# Nanobody recognition of a Klebsiella PTS enzyme IIA component

The target is the phosphoenolpyruvate-dependent PTS family enzyme IIA component from *Klebsiella pneumoniae*.

Target sequence: MIDNITLDNLHIGCKASNKAEVIAMIGAEFKAKGYVNQECVHFLLEREHQVSTFLGNGITLPHLPKSATDIILKTGIEIYQFPDGVIWDRSNVMFIAIGVIAKEKEHIDVLKEIASILAMS

Starting nanobody, numbered sequentially like the target: QVQLVESGGGLVQAGGSLRLSCAASGITDSDYLGGWYRQAPGKERELVAGIDDDGSSTYYADSVKGRFTISRDNAKNTVYLQMNSLKPEDTAVYYCAADTENLFVPDYWGQGTQVTVSS

The two are predicted to dock like this:
Amino acid sequence: MIDNITLDNLHIGCKASNKAEVIAMIGAEFKAKGYVNQECVHFLLEREHQVSTFLGNGITLPHLPKSATDIILKTGIEIYQFPDGVIWDRSNVMFIAIGVIAKEKEHIDVLKEIASILAMS
Amino acid sequence: QVQLVESGGGLVQAGGSLRLSCAASGITDSDYLGGWYRQAPGKERELVAGIDDDGSSTYYADSVKGRFTISRDNAKNTVYLQMNSLKPEDTAVYYCAADTENLFVPDYWGQGTQVTVSS
């Protein structure tokens, strides 16, 4: 369950050269923080290649594909701020990546938190 | 091929009600997260309501809480939006959406149905 965003979930001043590097950073943290039981960067890339997670206004929402639900240990959100921006798509620049992971039946709970985060920006 | 078809839009006086329907075809077992979005002229499309695959969890934008109810009938593969106490600011084109992979990026959209609320 997601209760509150804390300093441990907010990563200020991040830097990356490209989208793949951002996704690798997020996937490594998902594993390190125990959100998943195995390495997941390839799943995050797979999801991004299906349909970009760029939401507009410099915000992306990297997350796991449906096929990877069995590796998820806990639900959570990790927010990464990239003050210099990272080219996400041909014409889109990302400044905030919201890494999202949701256990089965917890997707609406995550949506509620994302909506709250977007309302603050 | 996945297809979403909205119905139920129209012109209604403020304070009135409308029920929108979104019939889905080409998606088996109702295995998708349903959503209603709306777009008013000159505004960005916004998420109005969302519902999980069995209807047990729902989301509502603050602007519609207490007035709108999303529901689904999986035997008919249809998602509904009951809109009560309608206001002129609810005037928009309403789109149903399906997220067959995840709630946050719909992969299928309907063509939209106009809702106009007169004062």
């Amino acid at each position: 369950m997601i209760d509150n965003i804390t300093l441990d979930n907010l990563h200020i001043g991040c830097k990356a050269s490209n989208k793949a590097e951002v996704i690798a950073m997020i996937g490594a943290e998902f594993k390190a923080k125990g959100y998943v039981n195995q390495e997941c960067v390839h799943f995050l890339l797979e999801r991004e290649h299906q349909v970009s997670t760029f939401l507009g206004n410099g915000i992306t929402l990297p997350h796991l594909p449906k096929s990877a639900t069995d590796i998820i240990l806990k639900t959570g959100i990790e927010i990464y701020q990239f003050p210099d921006g990272v080219i996400w798509d041909r014409s889109n620049v990302m400044f905030i990546a919201i890494g999202v992971i949701a256990k089965e039946k917890e997707h609406i709970d995550v949506l509620k938190e994302i909506a709250s985060i977007l309302a603050m920006s | 091929q996945v297809q979403l078809v909205e119905s139920g839009g129209g012109l209604v006086q403020a304070g009135g009600s409308l029920r929108l329907s979104c019939a889905a075809s080409g998606i088996t077992d109702s295995d998708y997260l349903g959503g209603w979005y709306r777009q008013a002229p000159g505004k960005e499309r916004e998420l109005v309501a969302g519902i999980d695959d069995d209807g047990s969890s729902t989301y509502y934008a603050d602007s519609v809480k207490g007035r709108f109810t999303i529901s689904r009938d999986n035997a008919k593969n249809t998602v509904y939006l009951q809109m009560n106490s309608l206001k002129p600011e609810d005037t928009a084109v309403y789109y149903c959406a399906a997220d067959t992979e995840n709630l946050f990026v719909p992969d299928y959209w309907g063509q939209g149905t106009q809702v106009t609320v007169s004062s």

All structures and binding effects described here are computed predictions, not measurements.

## The helix face and the K66 loop

With I51F+D52M+F104W, the nanobody is predicted to bind much more weakly than the starting design. In the starting complex, CDR2 residues I51 and D52 only graze the target, while F104 in CDR3 rests against a hydrophobic patch of target L61, V100, V110, L111 and I114. The variant has no reliable pose, so its cost cannot be assigned to one change.

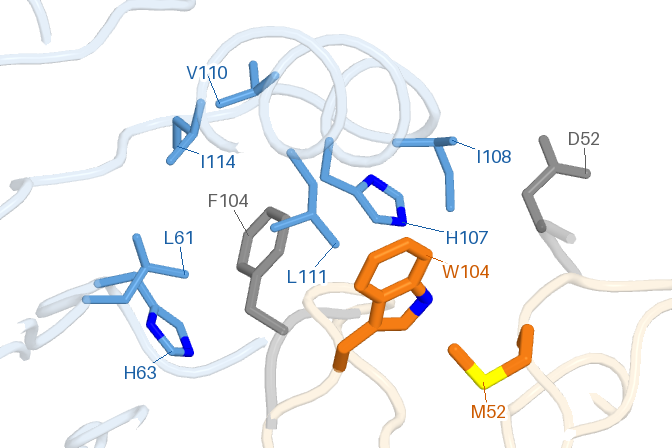
F104W and D52M near target L61, H107, I108, L111 and I114, with old side chains gray, new ones orange and target residues blue. Dashes in these pictures mark polar contacts in a single prediction; only those that persist from model to model count as bonds in the text.

D31S, in CDR1, leaves predicted affinity about the same. The aspartate forms a salt bridge and a backbone hydrogen bond with target K66, whereas serine makes only slight contact, suggesting that this charge pair contributes little. The starting design remains the running best.

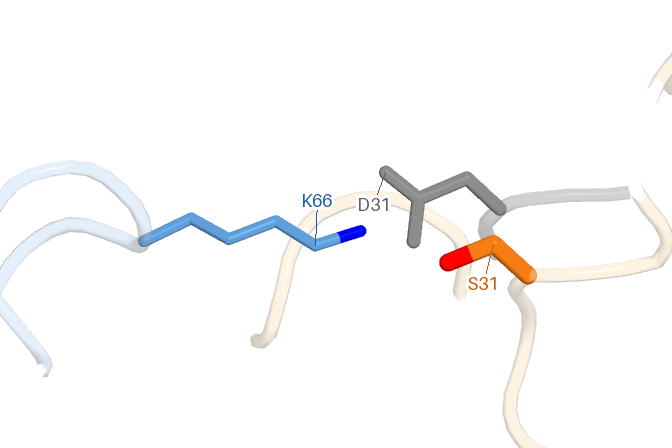
D31S beside target K66.

Predicted affinity decreases with L33V+S57T+F104H, and no pose is dependable. Originally, binder L33 lies against target H107 and binder S57 against target I108. Putting a polar histidine into the hydrophobic patch at 104 is a plausible liability, though it is not tested alone.

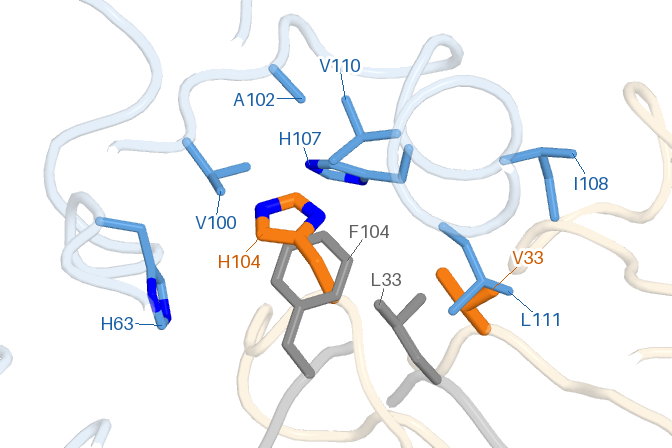
F104H and L33V near target H63, V100, H107 and L111.

D31S+T100G+D107Q is predicted to bind much more tightly and becomes the running best. Binder S31 hydrogen-bonds to target K66, while G100 gives up the threonine's backbone bond to that lysine. Binder Q107 hydrogen-bonds to target Q50 and touches target V51, where the aspartate had no steady partner.

The pose also shifts. Binder D99 gains a salt bridge to target R47, binder T58 a backbone hydrogen bond to target K112, and binder E101 a contact with target H63, while F104 leaves target V110. Since D31S alone has little effect, the CDR3 changes probably matter, perhaps by letting the loop settle differently, but their shares are unknown.

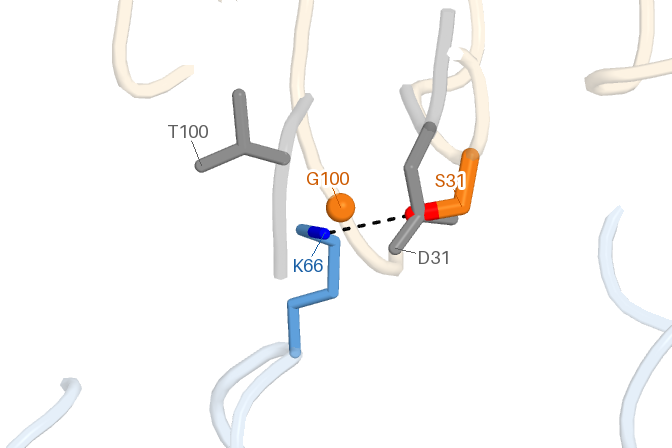
D31S and T100G near target K66, with the old binder laid onto the new pose.

I51L+D53I+S57A causes a large decrease in predicted affinity. In the running best, binder I51 and S57 border target I108, and binder D53 lies near the like-charged target E104. Removing that apparent repulsion does not rescue the combination, which has no reliable pose to explain the loss.

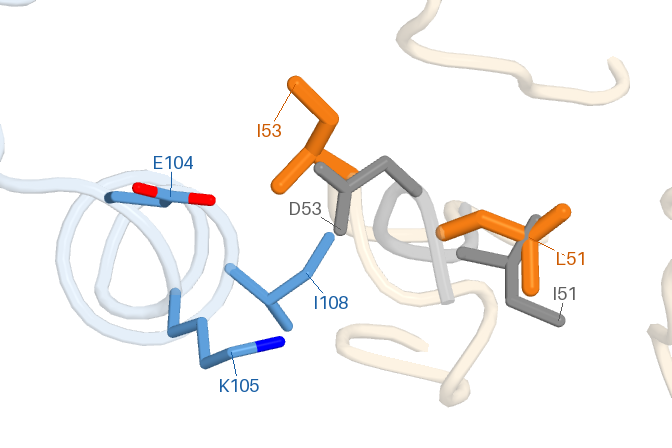
D53I and I51L near target E104, K105 and I108, with the variant laid onto the earlier design's pose.

## CDR3 and the hydrophobic patch

F104L makes no appreciable difference to predicted affinity and is not kept here. In the shifted pose, the phenylalanine contacts target L111, I114, A115 and L118. Leucine keeps the first two and adds target L61, while binder Y59 loses touch with target A115. An aromatic ring appears dispensable at 104.

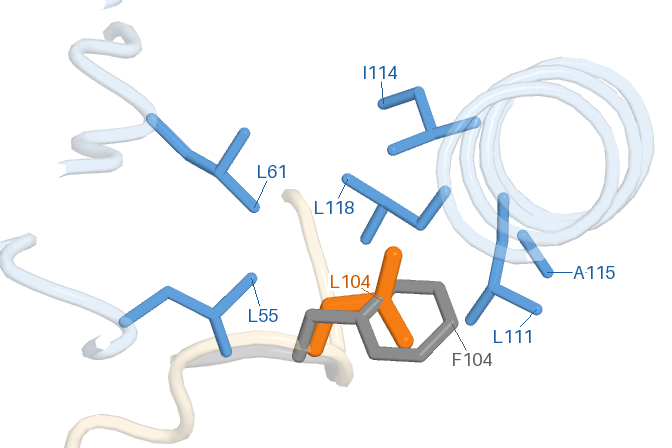
F104L among target L61, L111, I114, A115 and L118.

The S57F+N102V+F104I variant is predicted to bind far more weakly. It alters the binder's contacts with target I108, H63 and the hydrophobic patch, respectively, and yields no trustworthy pose. All three new residues are hydrophobic, so hydrophobicity alone is evidently insufficient; their shapes may fit poorly.

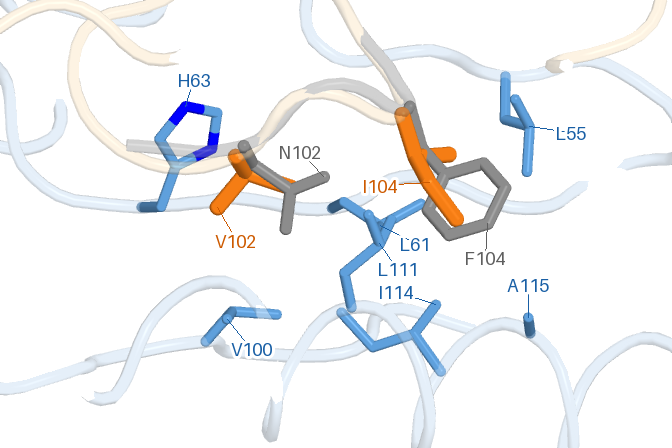
F104I and N102V near target L61, H63, V100, L111 and I114.

For L103Y, predicted affinity decreases sharply. The binder's leucine sits against target L111, but tyrosine meets target H107 instead and the pose moves. Binder E101, N102 and F104 find new contacts, at the expense of the binder-to-target pairs L33–H107, T58–K112 and D99–R47. The larger ring seems to disrupt the arrangement around it.

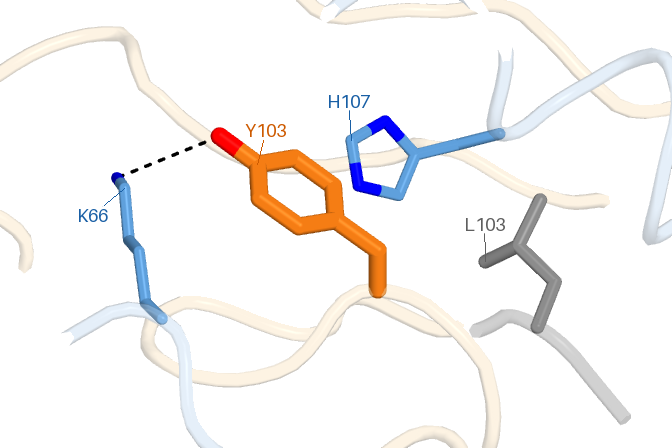
L103Y near target K66 and H107, with the old binder laid onto the new pose.

N102L+F104L is predicted to bind more tightly and is carried forward. Binder N102 touches only target H63, whereas L102 also reaches target L61, V100, L111 and I114. L104 makes the same contacts as when introduced alone, and binder Y59 again loses target A115. Because F104L alone is neutral, the gain probably comes from leucine covering nonpolar surface at 102, although the two changes may cooperate.

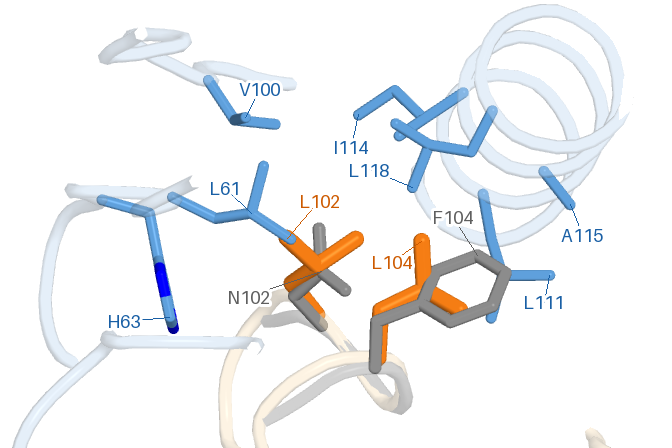
F104L and N102L against target L61, H63, V100, L111 and I114.

## The borders of the patch

T58I+Y59R lowers predicted affinity greatly, leaving no credible pose. In the running best, binder T58 makes a backbone hydrogen bond to target K112, and Y59 lies across target L111 and K112. Arginine would replace that aromatic cover with a positive charge beside a lysine, a possible cause that cannot be separated from T58I.

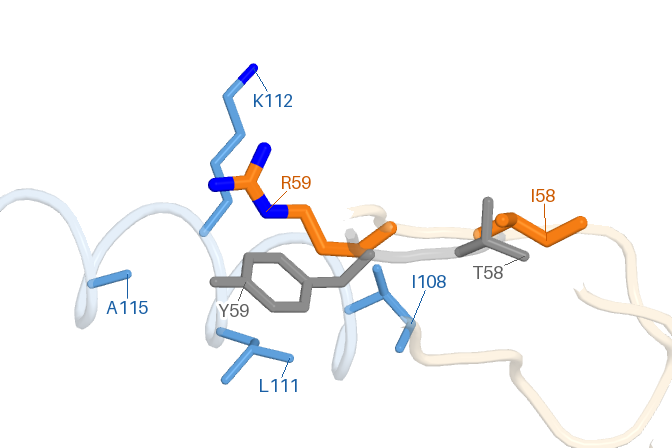
Y59R and T58I near target I108, L111, K112 and A115.

Predicted affinity increases with E101V, which joins the running best. The glutamate contacts target H63 and H107 and hydrogen-bonds to the backbone of target L64. Valine keeps both histidine contacts and adds target K66. The L64 bond is lost, as is one between binder D99 and target H63. A compact nonpolar group may suit this site because it avoids the cost of stripping water from a carboxylate.

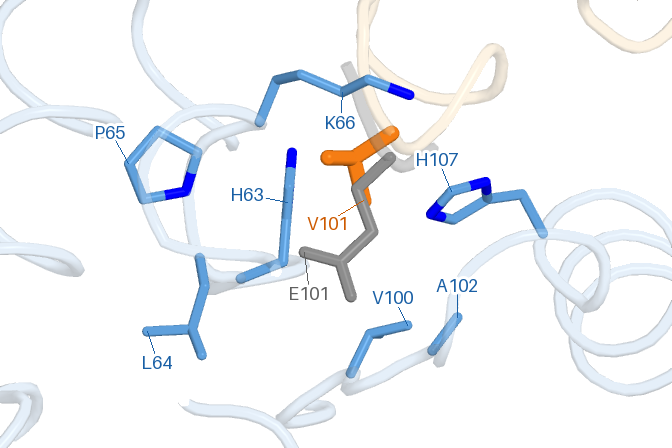
E101V among target H63, L64, K66 and H107.

L104R is predicted to bind much more weakly. Leucine contacts target L61, L111 and I114, but arginine finds no steady partner. Binder L102 also loses target L111, and binder Q107 loses target V51. A long, charged side chain apparently cannot serve this hydrophobic site, and its neighbours suffer too.

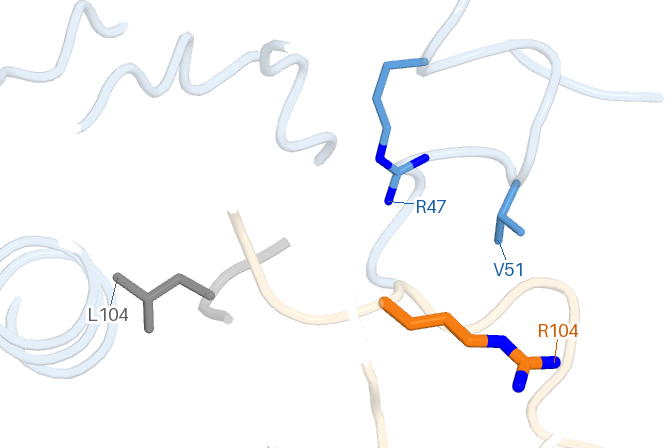
L104R with target R47 and V51, the old binder laid onto the new pose.

With I51V+Y59W+V105S, predicted affinity decreases. Binder position 51 still only brushes target I108, and W59 contacts target L111, K112 and A115, as Y59 does at this stage. Binder S105 keeps the backbone hydrogen bond to target R47 and adds another bond to it, but forfeits valine's packing with target T53, L55 and L61. The binder-to-target contacts T58–K112, L102–L111 and Q107–V51 also disappear. Lost nonpolar contact at 105 is a likely contributor, though no variant isolates it.

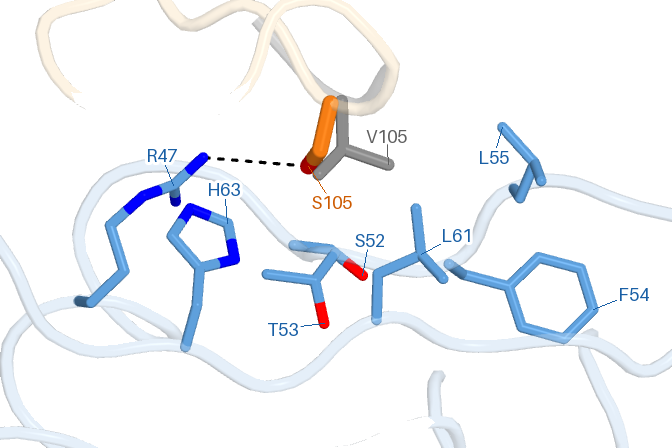
V105S near target R47, T53, L55 and L61.

## CDR2 and CDR3 around the rim

The D53Y+Y59G variant is predicted to bind far more weakly. Binder D53, although close to target E104, forms a salt bridge with target K105. Tyrosine trades this for contact with target K66 and H107, including a hydrogen bond to the histidine, while binder V101 loses K66. Glycine at 59 removes the ring covering target L111, K112 and A115. Either the lost bridge or the lost ring could outweigh the new contacts.

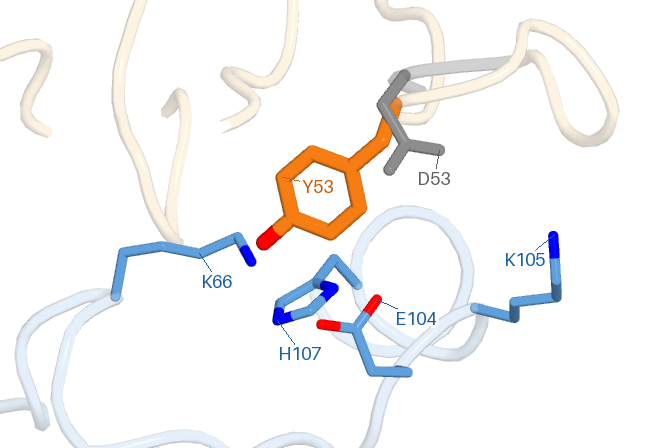
D53Y among target K66, E104, K105 and H107.

Predicted affinity is essentially unchanged by Q107N, so the running best keeps glutamine. Binder Q107 now lies against target Q50 and V51; asparagine hydrogen-bonds to the former and still touches the latter. Either neutral amide seems adequate.

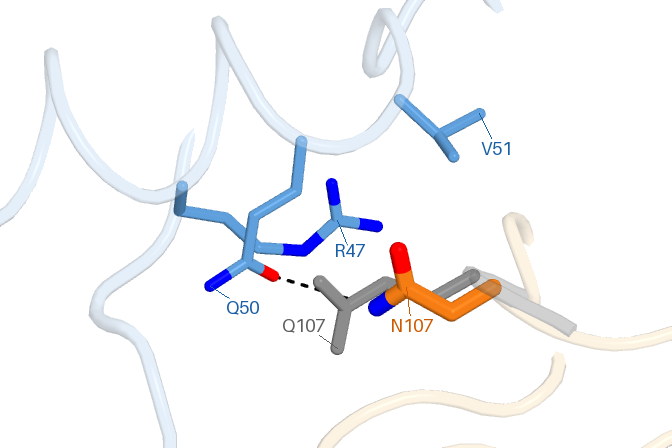
Q107N near target R47, Q50 and V51.

S31D+G100T+L102N, which restores three starting residues, is predicted to bind more weakly. Binder D31 and T100 both touch target K66, but the serine's hydrogen bond is gone. N102 retains only target H63 from leucine's broad set of partners. Binder V101 gains a backbone hydrogen bond to target H107, while binder D99 loses its bridge to target R47. The result agrees with a role for L102 without proving it.

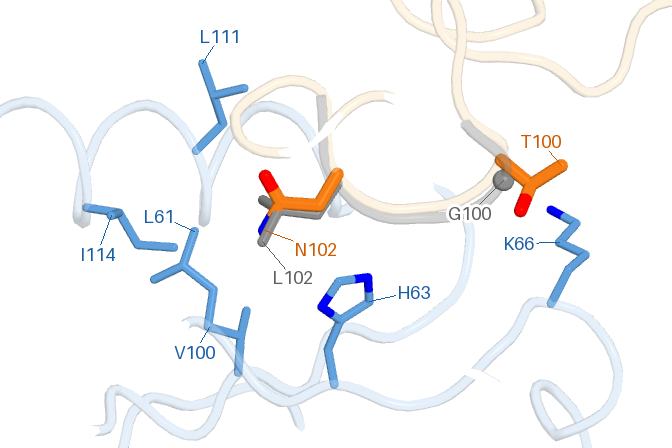
L102N and G100T near target L61, H63, K66, V100, L111 and I114.

Tried again on the current running best, L103Y brings another large decrease in predicted affinity. Leucine still contacts target L111, and this time the tyrosine variant has no reliable pose. Losses in two backgrounds suggest a poor fit at 103 itself.

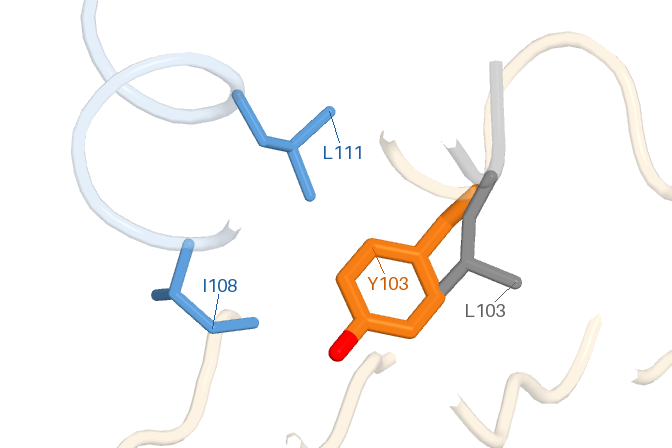
L103Y beside target I108 and L111.

S57Y is predicted to bind much more weakly. Both serine and tyrosine contact target I108. Elsewhere, binder Q107 gains a hydrogen bond to target Q50 and binder V101 loses target H107. These small differences do not explain so large an effect.

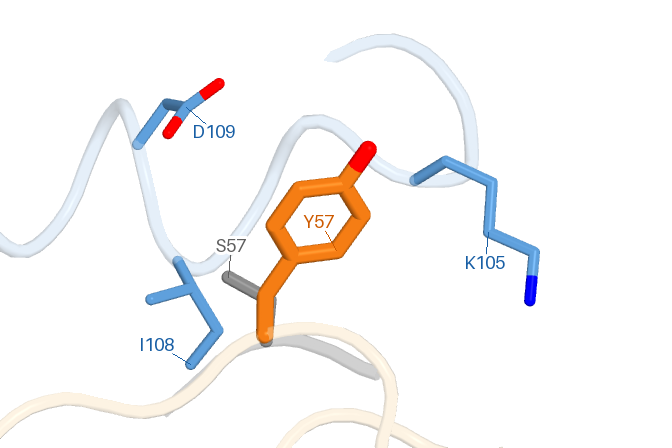
S57Y near target K105, I108 and D109.

## The whole interface

The best design overall carries D31S+T100G+E101V+N102L+F104L+D107Q. It is predicted to bind much more tightly than the starting nanobody, with a confidently modelled interface.

Final sequence: QVQLVESGGGLVQAGGSLRLSCAASGITDSSYLGGWYRQAPGKERELVAGIDDDGSSTYYADSVKGRFTISRDNAKNTVYLQMNSLKPEDTAVYYCAADGVLLLVPQYWGQGTQVTVSS

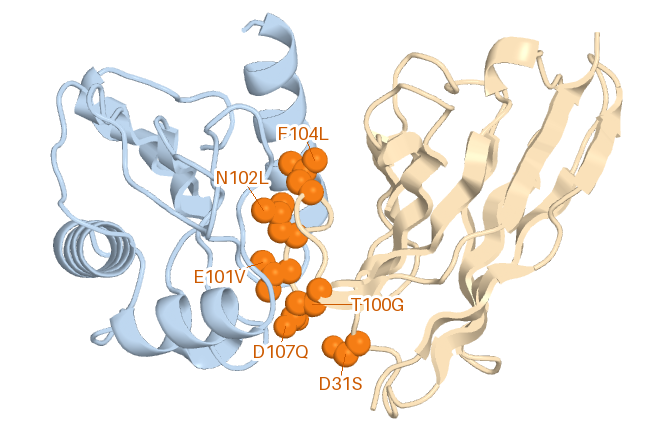
The final complex, with the target pale blue, the binder pale orange and side chains that differ from the start as orange spheres.

The predictions favor a nonpolar CDR3 stretch at binder positions 101 to 105. Valine at 101 sits among target H63, K66 and H107. Leucines at 102, 103 and 104 together cover target L61, V100, L111 and I114, with phenylalanine also tolerated at 104 when 102 is asparagine. Valine at 105 extends the cover to target T53 and L55.

Around this core, the favored design has glycine at 100, a neutral amide at 107, and binder D99 paired with target R47. In CDR2, it keeps D53 and D54 opposite target K105, serine at 57, the T58 backbone bond to target K112, and the Y59 ring over the target helix. Most of these supporting residues are not tested individually.

The clearest things to avoid are arginine at binder position 104 and tyrosine at 103 or 57, each of which alone sharply lowers predicted affinity. Well-fitted nonpolar contact appears to count for more on this surface than added bulk or an extra hydrogen bond.